Researcher: A lone phenylalanine sits among methionines and basic residues on the strands of our site. The target is a type II toxin-antitoxin system HicA family toxin from Bradyrhizobium.

Target sequence: MSQIDKLKDSFGDCRGTYRYRDFERLITAMGFAQLRAGKTGGSRRKFMHGMTKSMIFLDEPHDGEMRPAMVRRLQEQLENLGLL

Starting minibinder, 77 residues: SETVEEVFEILKGKTFEELEDLFDEVLEKLDDEDFYKFEDQIATLGREYSSDDESFQDFIAYALAFLIVYKEELEDQ

Modelled complex:
């Protein structure tokens, strides 16, 4: 089983918090590229998928842990894109 | 009071770095509610655009044009 398949299963089955770095690895492997963060160094991040013409917006968690509400939102978003 | 297409034509002349800077500047001014509403609207726009390399930068310019016009409409309410 590939790293991406393991990350897909892990993220798709998550019902609690999730490690941001693992989520970032997952969407990068799916084909998202991070657009430049703002000059102010704020927590907002933008990712762009060139083939599907879709973006993901999120606030990078300060402690590296995505909260359950953010996890659920992103699960739904990726499912709607057919990526999860 | 410009249309999305009028703003888009102006933005097509900018470099990718200029577009990224403008995108960041406009997005940083949105509250969280508007920030995520705009994300949903971008998903709709993406289905209507071509997928070649020019389309990638042009898509970013088009999304930014939409955001600028969207902000103007909110301010007019």
């Amino acid at each position: 089983m590939s790293q991406i398949d393991k990350l897909k299963d892990s993220f798709g089955d998550c019902r609690g918090t999730y490690r941001y770095r693992d989520f970032e690895r997952l969407i990068t492997a799916m084909g998202f590229a991070q657009l430049r963060a703002g000059k102010t160094g704020g927590s907002r991040r933008k990712f762009m998928h060139g083939m599907t013409k879709s973006m993901i917006f999120l606030d990078e968690p300060h402690d590296g842990e995505m909260r359950p509400a953010m996890v659920r939102r992103l699960q739904e978003q990726l499912e709607n894109l057919g990526l999860l | 009071s410009e249309t999305v297409e009028e703003v888009f034509e102006i933005l097509k002349g900018k470099t990718f770095e200029e577009l990224e800077d403008l995108f960041d500047e406009v997005l940083e001014k949105l509250d969280d509610e508007d920030f995520y509403k705009f994300e949903d609207q971008i998903a709709t726009l993406g289905r209507e655009y071509s997928s070649d390399d020019e389309s990638f930068q042009d898509f970013i310019a088009y999304a930014l044009a939409f955001l600028i016009v969207y902000k103007e409409e909110l301010e007019d309410q």

What does the first trial, F23W in the binder's second helix, do?

Modeller: It scores level with the start, our initial reference. Neither design is placed on the target with confidence, so there are no reliable contacts to compare. All structures and outcomes here are computed, and none has been confirmed by experiment.

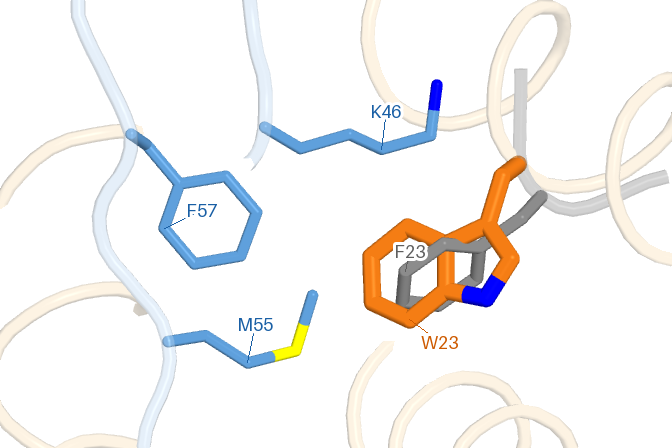
F23W near target K46, M55 and F57, with the old side chain gray, the new one orange and target residues blue. These views use one predicted model apiece and draw its polar contacts as dashes; the text follows the consensus of the predictions, so the two can differ.

Researcher: And L30F, in the loop after that helix?

Modeller: The score hardly moves. With leucine or the larger aromatic ring, the binder's placement stays uncertain.

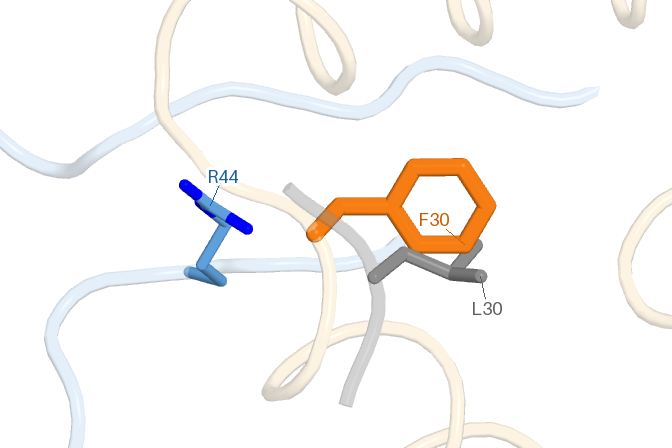
L30F beside target R44.

Researcher: What about F59Y, in the fourth helix?

Modeller: It ties with the reference. The tyrosine does settle against target M48 and K53 and hydrogen-bonds to the K53 backbone, but that brings no advantage, so F59 stays.

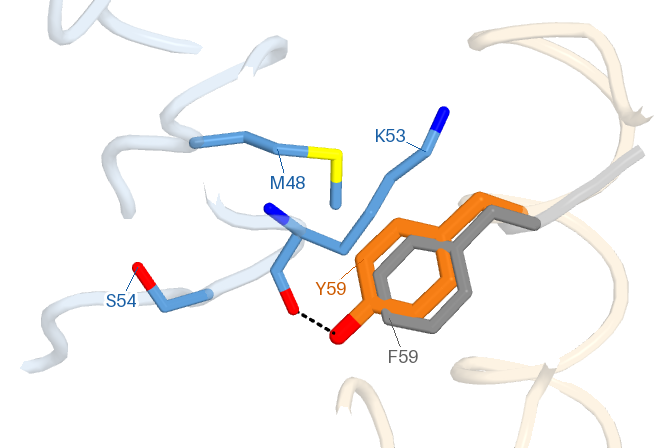
F59Y with target M48, K53 and S54.

Researcher: How does F56D, in the same helix, fare?

Modeller: It scores above the start and becomes the reference. Where there was no dependable pose, D56 now rests against target M48 and forms a salt bridge with K53. An acid facing this basic site plausibly helps the binder settle into one orientation.

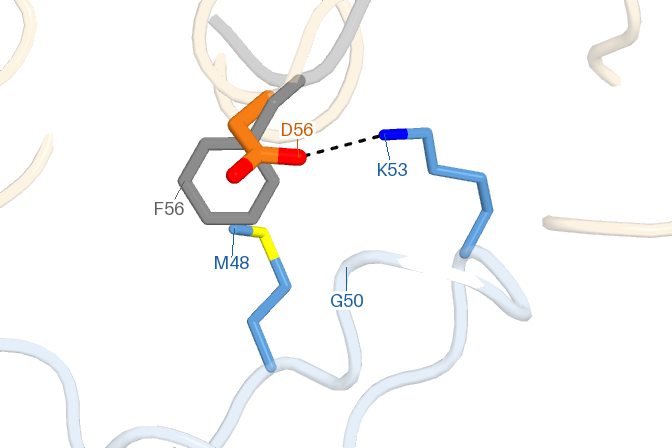
F56D with target M48, G50 and K53.

Researcher: What of T3S, near the binder's N-terminus?

Modeller: It makes no real difference. Neither residue keeps a steady contact with the target. Binder D24 slips off target A37, at no apparent cost.

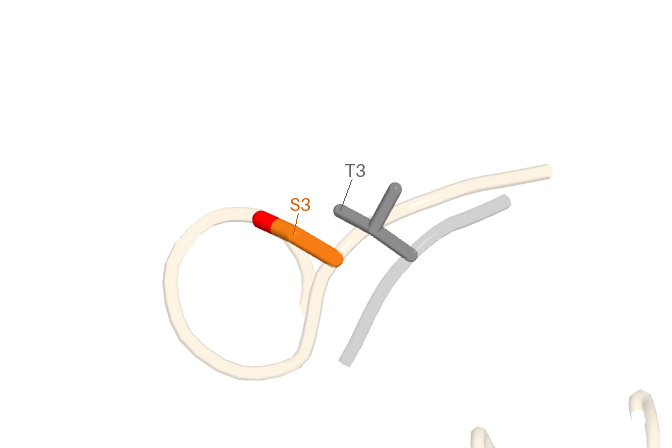
T3S, with no target residue close enough to draw.

Researcher: And D32G, in the third helix?

Modeller: The modelled interaction is about as strong as before. D32 forms a salt bridge with target R44 but also lies near the like-charged target D59. Glycine gives up both and only grazes R44, so the attraction and repulsion may cancel. Binder D24 again leaves A37. The reference keeps D32.

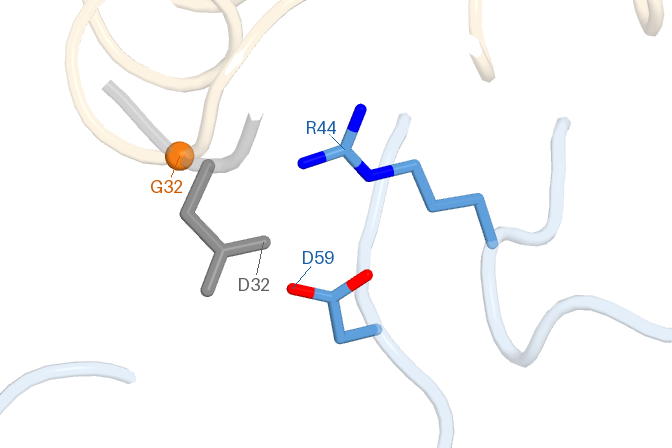
D32G with target R44 and D59.

Researcher: What happens with L27K, in the second helix?

Modeller: It scores far below the reference. L27 lies against target F57 while its backbone hydrogen-bonds to R44, and with lysine no reliable pose remains. A positive charge is probably unwelcome so near the target's R44 and K46.

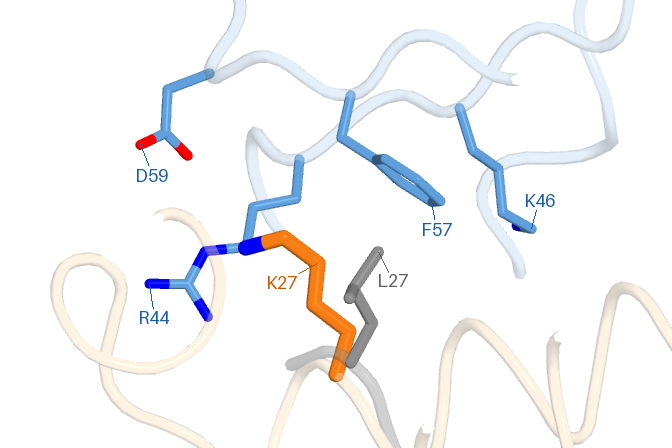
L27K laid onto the earlier design's pose, with target R44, K46, F57 and D59.

Researcher: Back at binder position 23, what does F23Y do?

Modeller: The modelled interaction gets much weaker. F23 nestles against target K46, M55 and F57, whereas the tyrosine variant cannot be placed confidently. The added hydroxyl may find neither room nor a partner in that largely nonpolar patch.

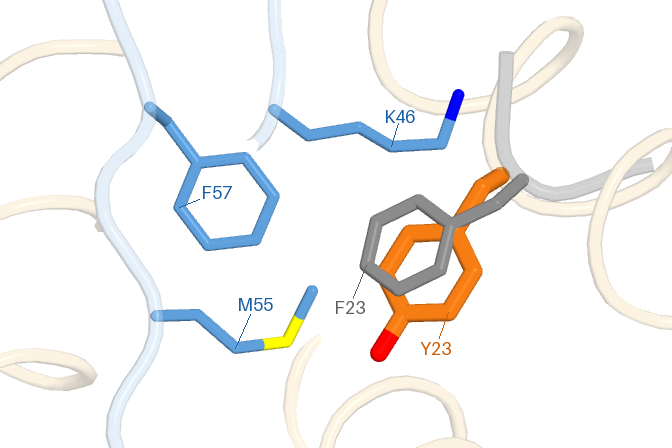
F23Y with target K46, M55 and F57.

Researcher: And F59D?

Modeller: The score falls far below the reference. The ring of F59 covers target M48, K53, S54 and M55, and with aspartate the pose becomes uncertain. Although an acid suits nearby binder position 56, this spot seems to need a broad surface against the methionines, which tyrosine can also supply.

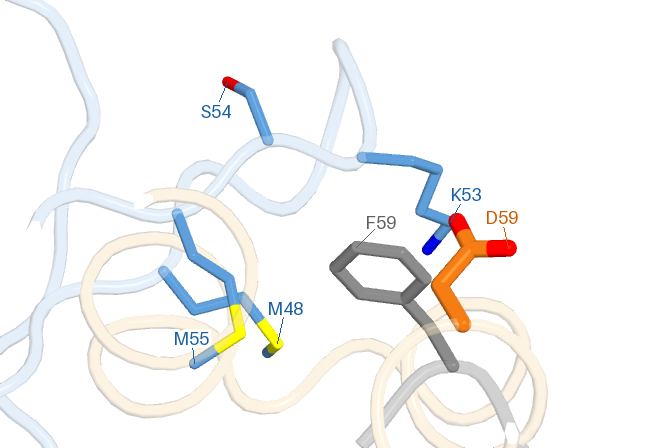
F59D laid onto the earlier design's pose, with target M48, K53, S54 and M55.

Researcher: How about F23D?

Modeller: It scores far below the reference too. The ring's contacts with target K46, M55 and F57 give way to an undefined pose. Aspartate could in principle pair with K46, but this position appears to want a nonpolar group. The earlier tie with tryptophan says little, since that comparison had no pose to lose.

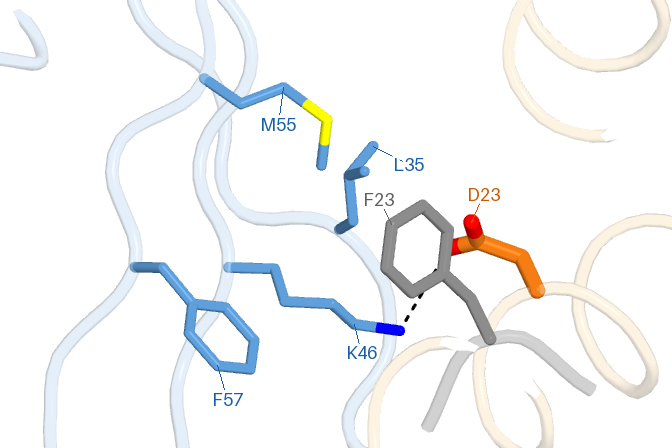
F23D with target L35, K46, M55 and F57.

Researcher: What does D31S, in the loop before the third helix, give?

Modeller: The modelled interaction gets stronger, and D31S joins F56D in the reference. Both side chains only brush target R44, while binder D24 loses its contact with G38 and its hydrogen bond to T40. The contacts don't explain this gain.

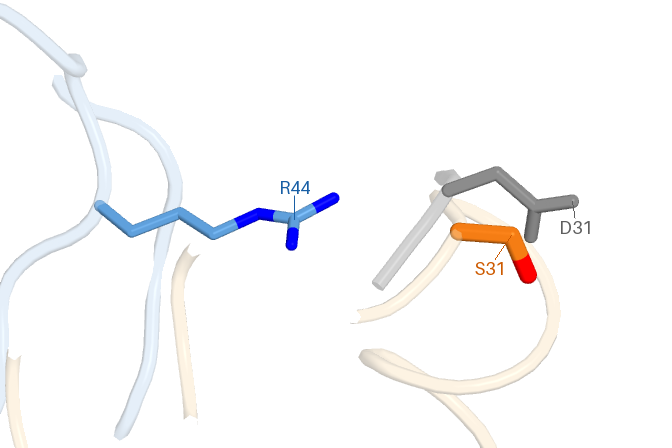
D31S beside target R44.

Researcher: And F35M, in the third helix?

Modeller: It comes out even, so F35 stays. Methionine still lies against target R44 and F57 but loses L58. Elsewhere, binder E39 gains contact with I56 and a hydrogen bond to the F57 backbone, E28 loses its hold on G42 and R44, and D24 shifts from A37 to G38. A flexible nonpolar chain seems an adequate substitute.

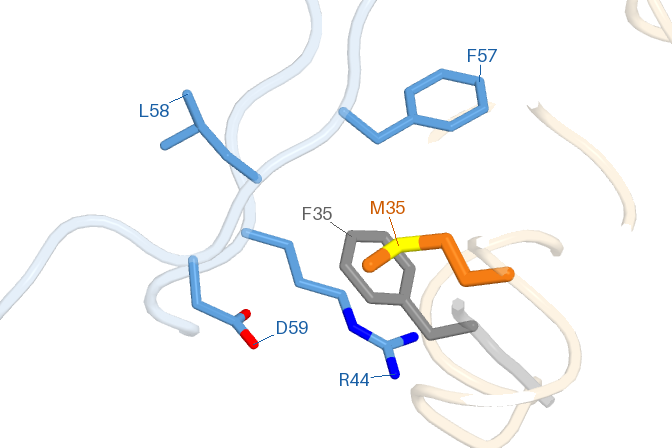
F35M with target R44, F57, L58 and D59.

Researcher: What about L27M?

Modeller: The score is essentially unchanged, and the reference stands. Like leucine, methionine touches target K46 and F57 and keeps the backbone hydrogen bond to R44, as fits an uncharged residue of similar size.

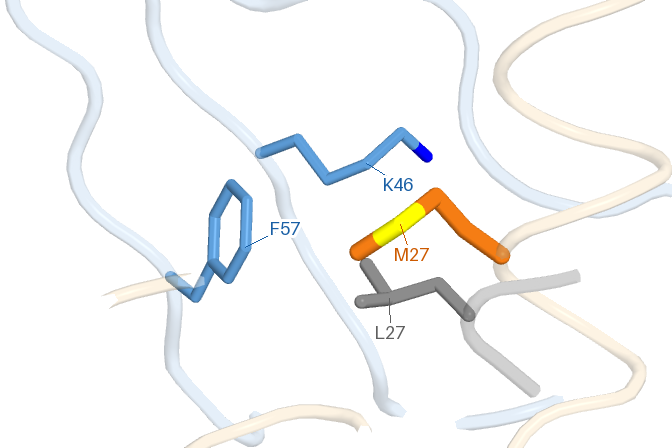
L27M with target K46 and F57.

Researcher: How does E17K, early in the second helix, do?

Modeller: It scores below the reference. Both residues lie against target R36, but lysine brings a positive charge up to the arginine, and repulsion is the likely cost. Binder F16 also leaves target M48, while I60 reaches it and D24 meets G38.

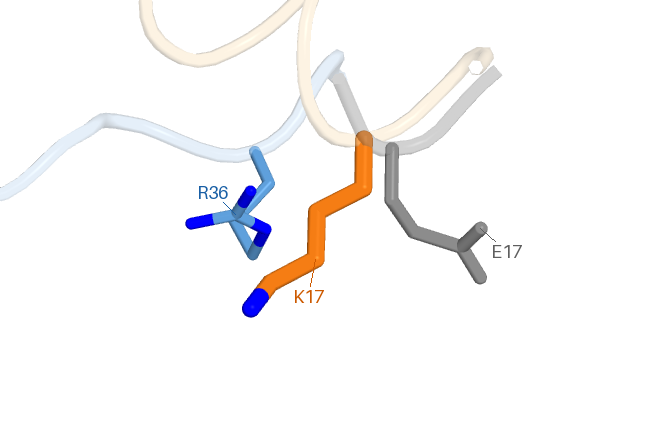
E17K beside target R36.

Researcher: And E54D, in the loop before the fourth helix?

Modeller: It scores about the same. E54 leans on target K53 and hydrogen-bonds to it through the backbone, whereas the shorter aspartate forms a salt bridge with it. The exchange looks even, and E54 is kept.

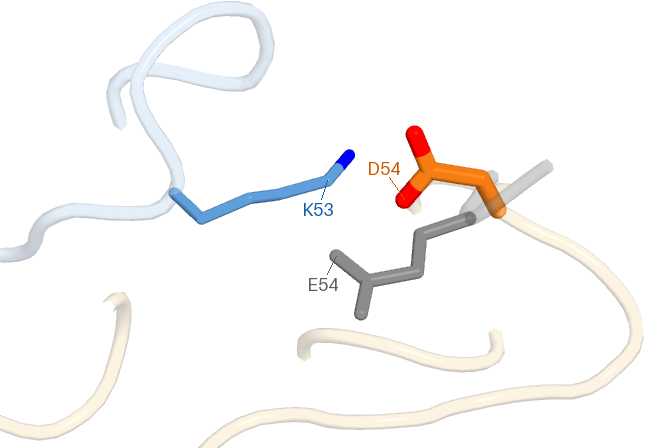
E54D beside target K53.

Researcher: What does D24A, in the second helix, do?

Modeller: It scores above the reference and is carried forward. D24 touches target A37, hydrogen-bonds to the G38 backbone and forms a salt bridge with K46; alanine only skims that area. However, binder E20 gains a salt bridge with R36, and both E20 and F23 reach L35, although F23 leaves F57 and E28 lets go of G42 and R44. The small side chain may let the helix sit better against the target's loop.

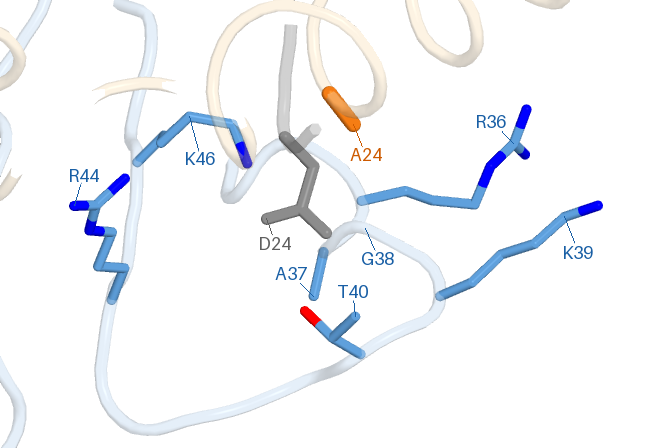
D24A with target R36, A37, G38, K39, T40, R44 and K46.

Researcher: What about D32S?

Modeller: The modelled interaction becomes far weaker. Serine loses the salt bridge with target R44, along with the repulsion from D59, and binder F35 comes off K46. Glycine lost the same bridge harmlessly, so that alone is no full explanation. The bridge may matter more now that binder D24 and D31 are gone, but no trial isolates this.

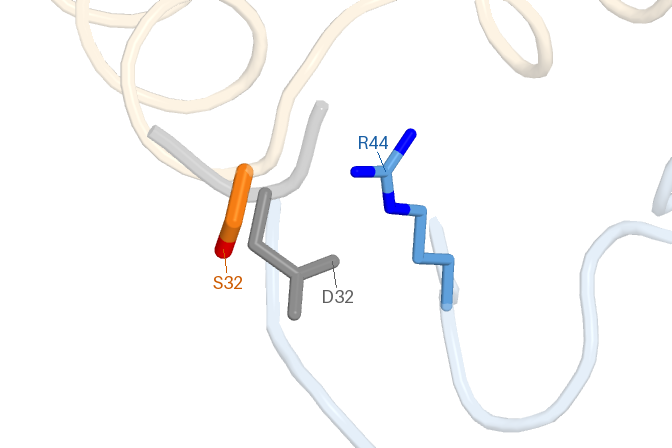
D32S beside target R44.

Researcher: And L27S?

Modeller: It scores above the reference and replaces it. Serine keeps the backbone hydrogen bond to target R44 but gives up leucine's contacts with K46 and F57. Binder F23 moves from L35 back to F57, A24 settles on A37, and E28 switches its hydrogen bond from the backbone of K39 to that of G41. Bulk here seems dispensable, and removing it may let the neighbours fit more closely.

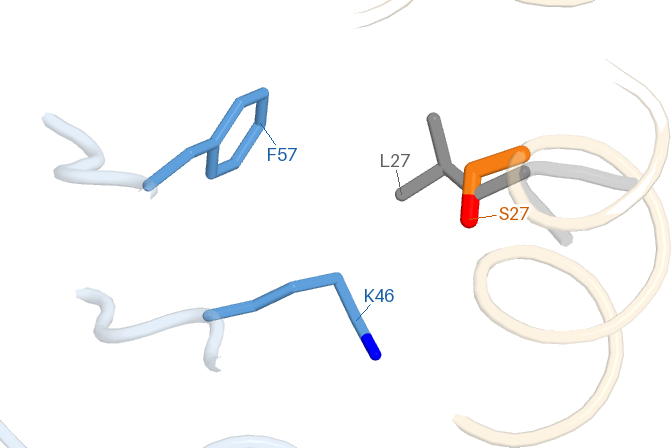
L27S with target K46 and F57.

Researcher: Which design comes out best overall?

Modeller: D24A+L27S+D31S+F56D scores far above the start and has a confidently predicted interface.

Final sequence: SETVEEVFEILKGKTFEELEDLFAEVSEKLSDEDFYKFEDQIATLGREYSSDDESDQDFIAYALAFLIVYKEELEDQ

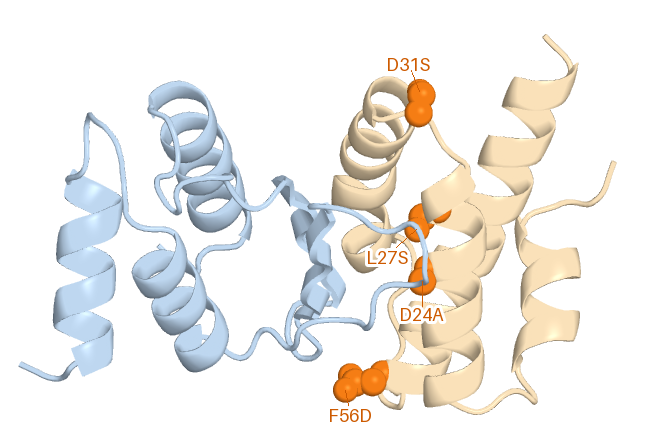
The final complex, with the target pale blue, the binder pale orange and side chains that differ from the start as orange spheres.

Researcher: So what does this target want from a binder?

Modeller: The predictions favor a nonpolar centre ringed by acids. Binder F23 and F59 cover the target's strands around M48, M55 and F57, and F35, Y36, F38 and I42 also gather on F57. Position 35 accepts methionine, while 36, 38 and 42 are untested.

At the rim, binder D32 pairs with target R44, and D56 sits by M48, having arrived with a salt bridge to K53. Binder E20 and D21 pair with R36, E39 with R73, and E28 hydrogen-bonds to the target's glycine-rich loop, though no mutation probes these four. Small, uncharged residues are favored at binder positions 24, 27 and 31, the last two reaching R44 through backbone hydrogen bonds.

The predictions argue against lysine at binder positions 17 and 27, aspartate at 23 or 59, tyrosine at 23 and, in the later design, serine at 32. Even on this basic surface, acids help only in particular places: the modelled interaction gets stronger when those at 24 and 31 are replaced.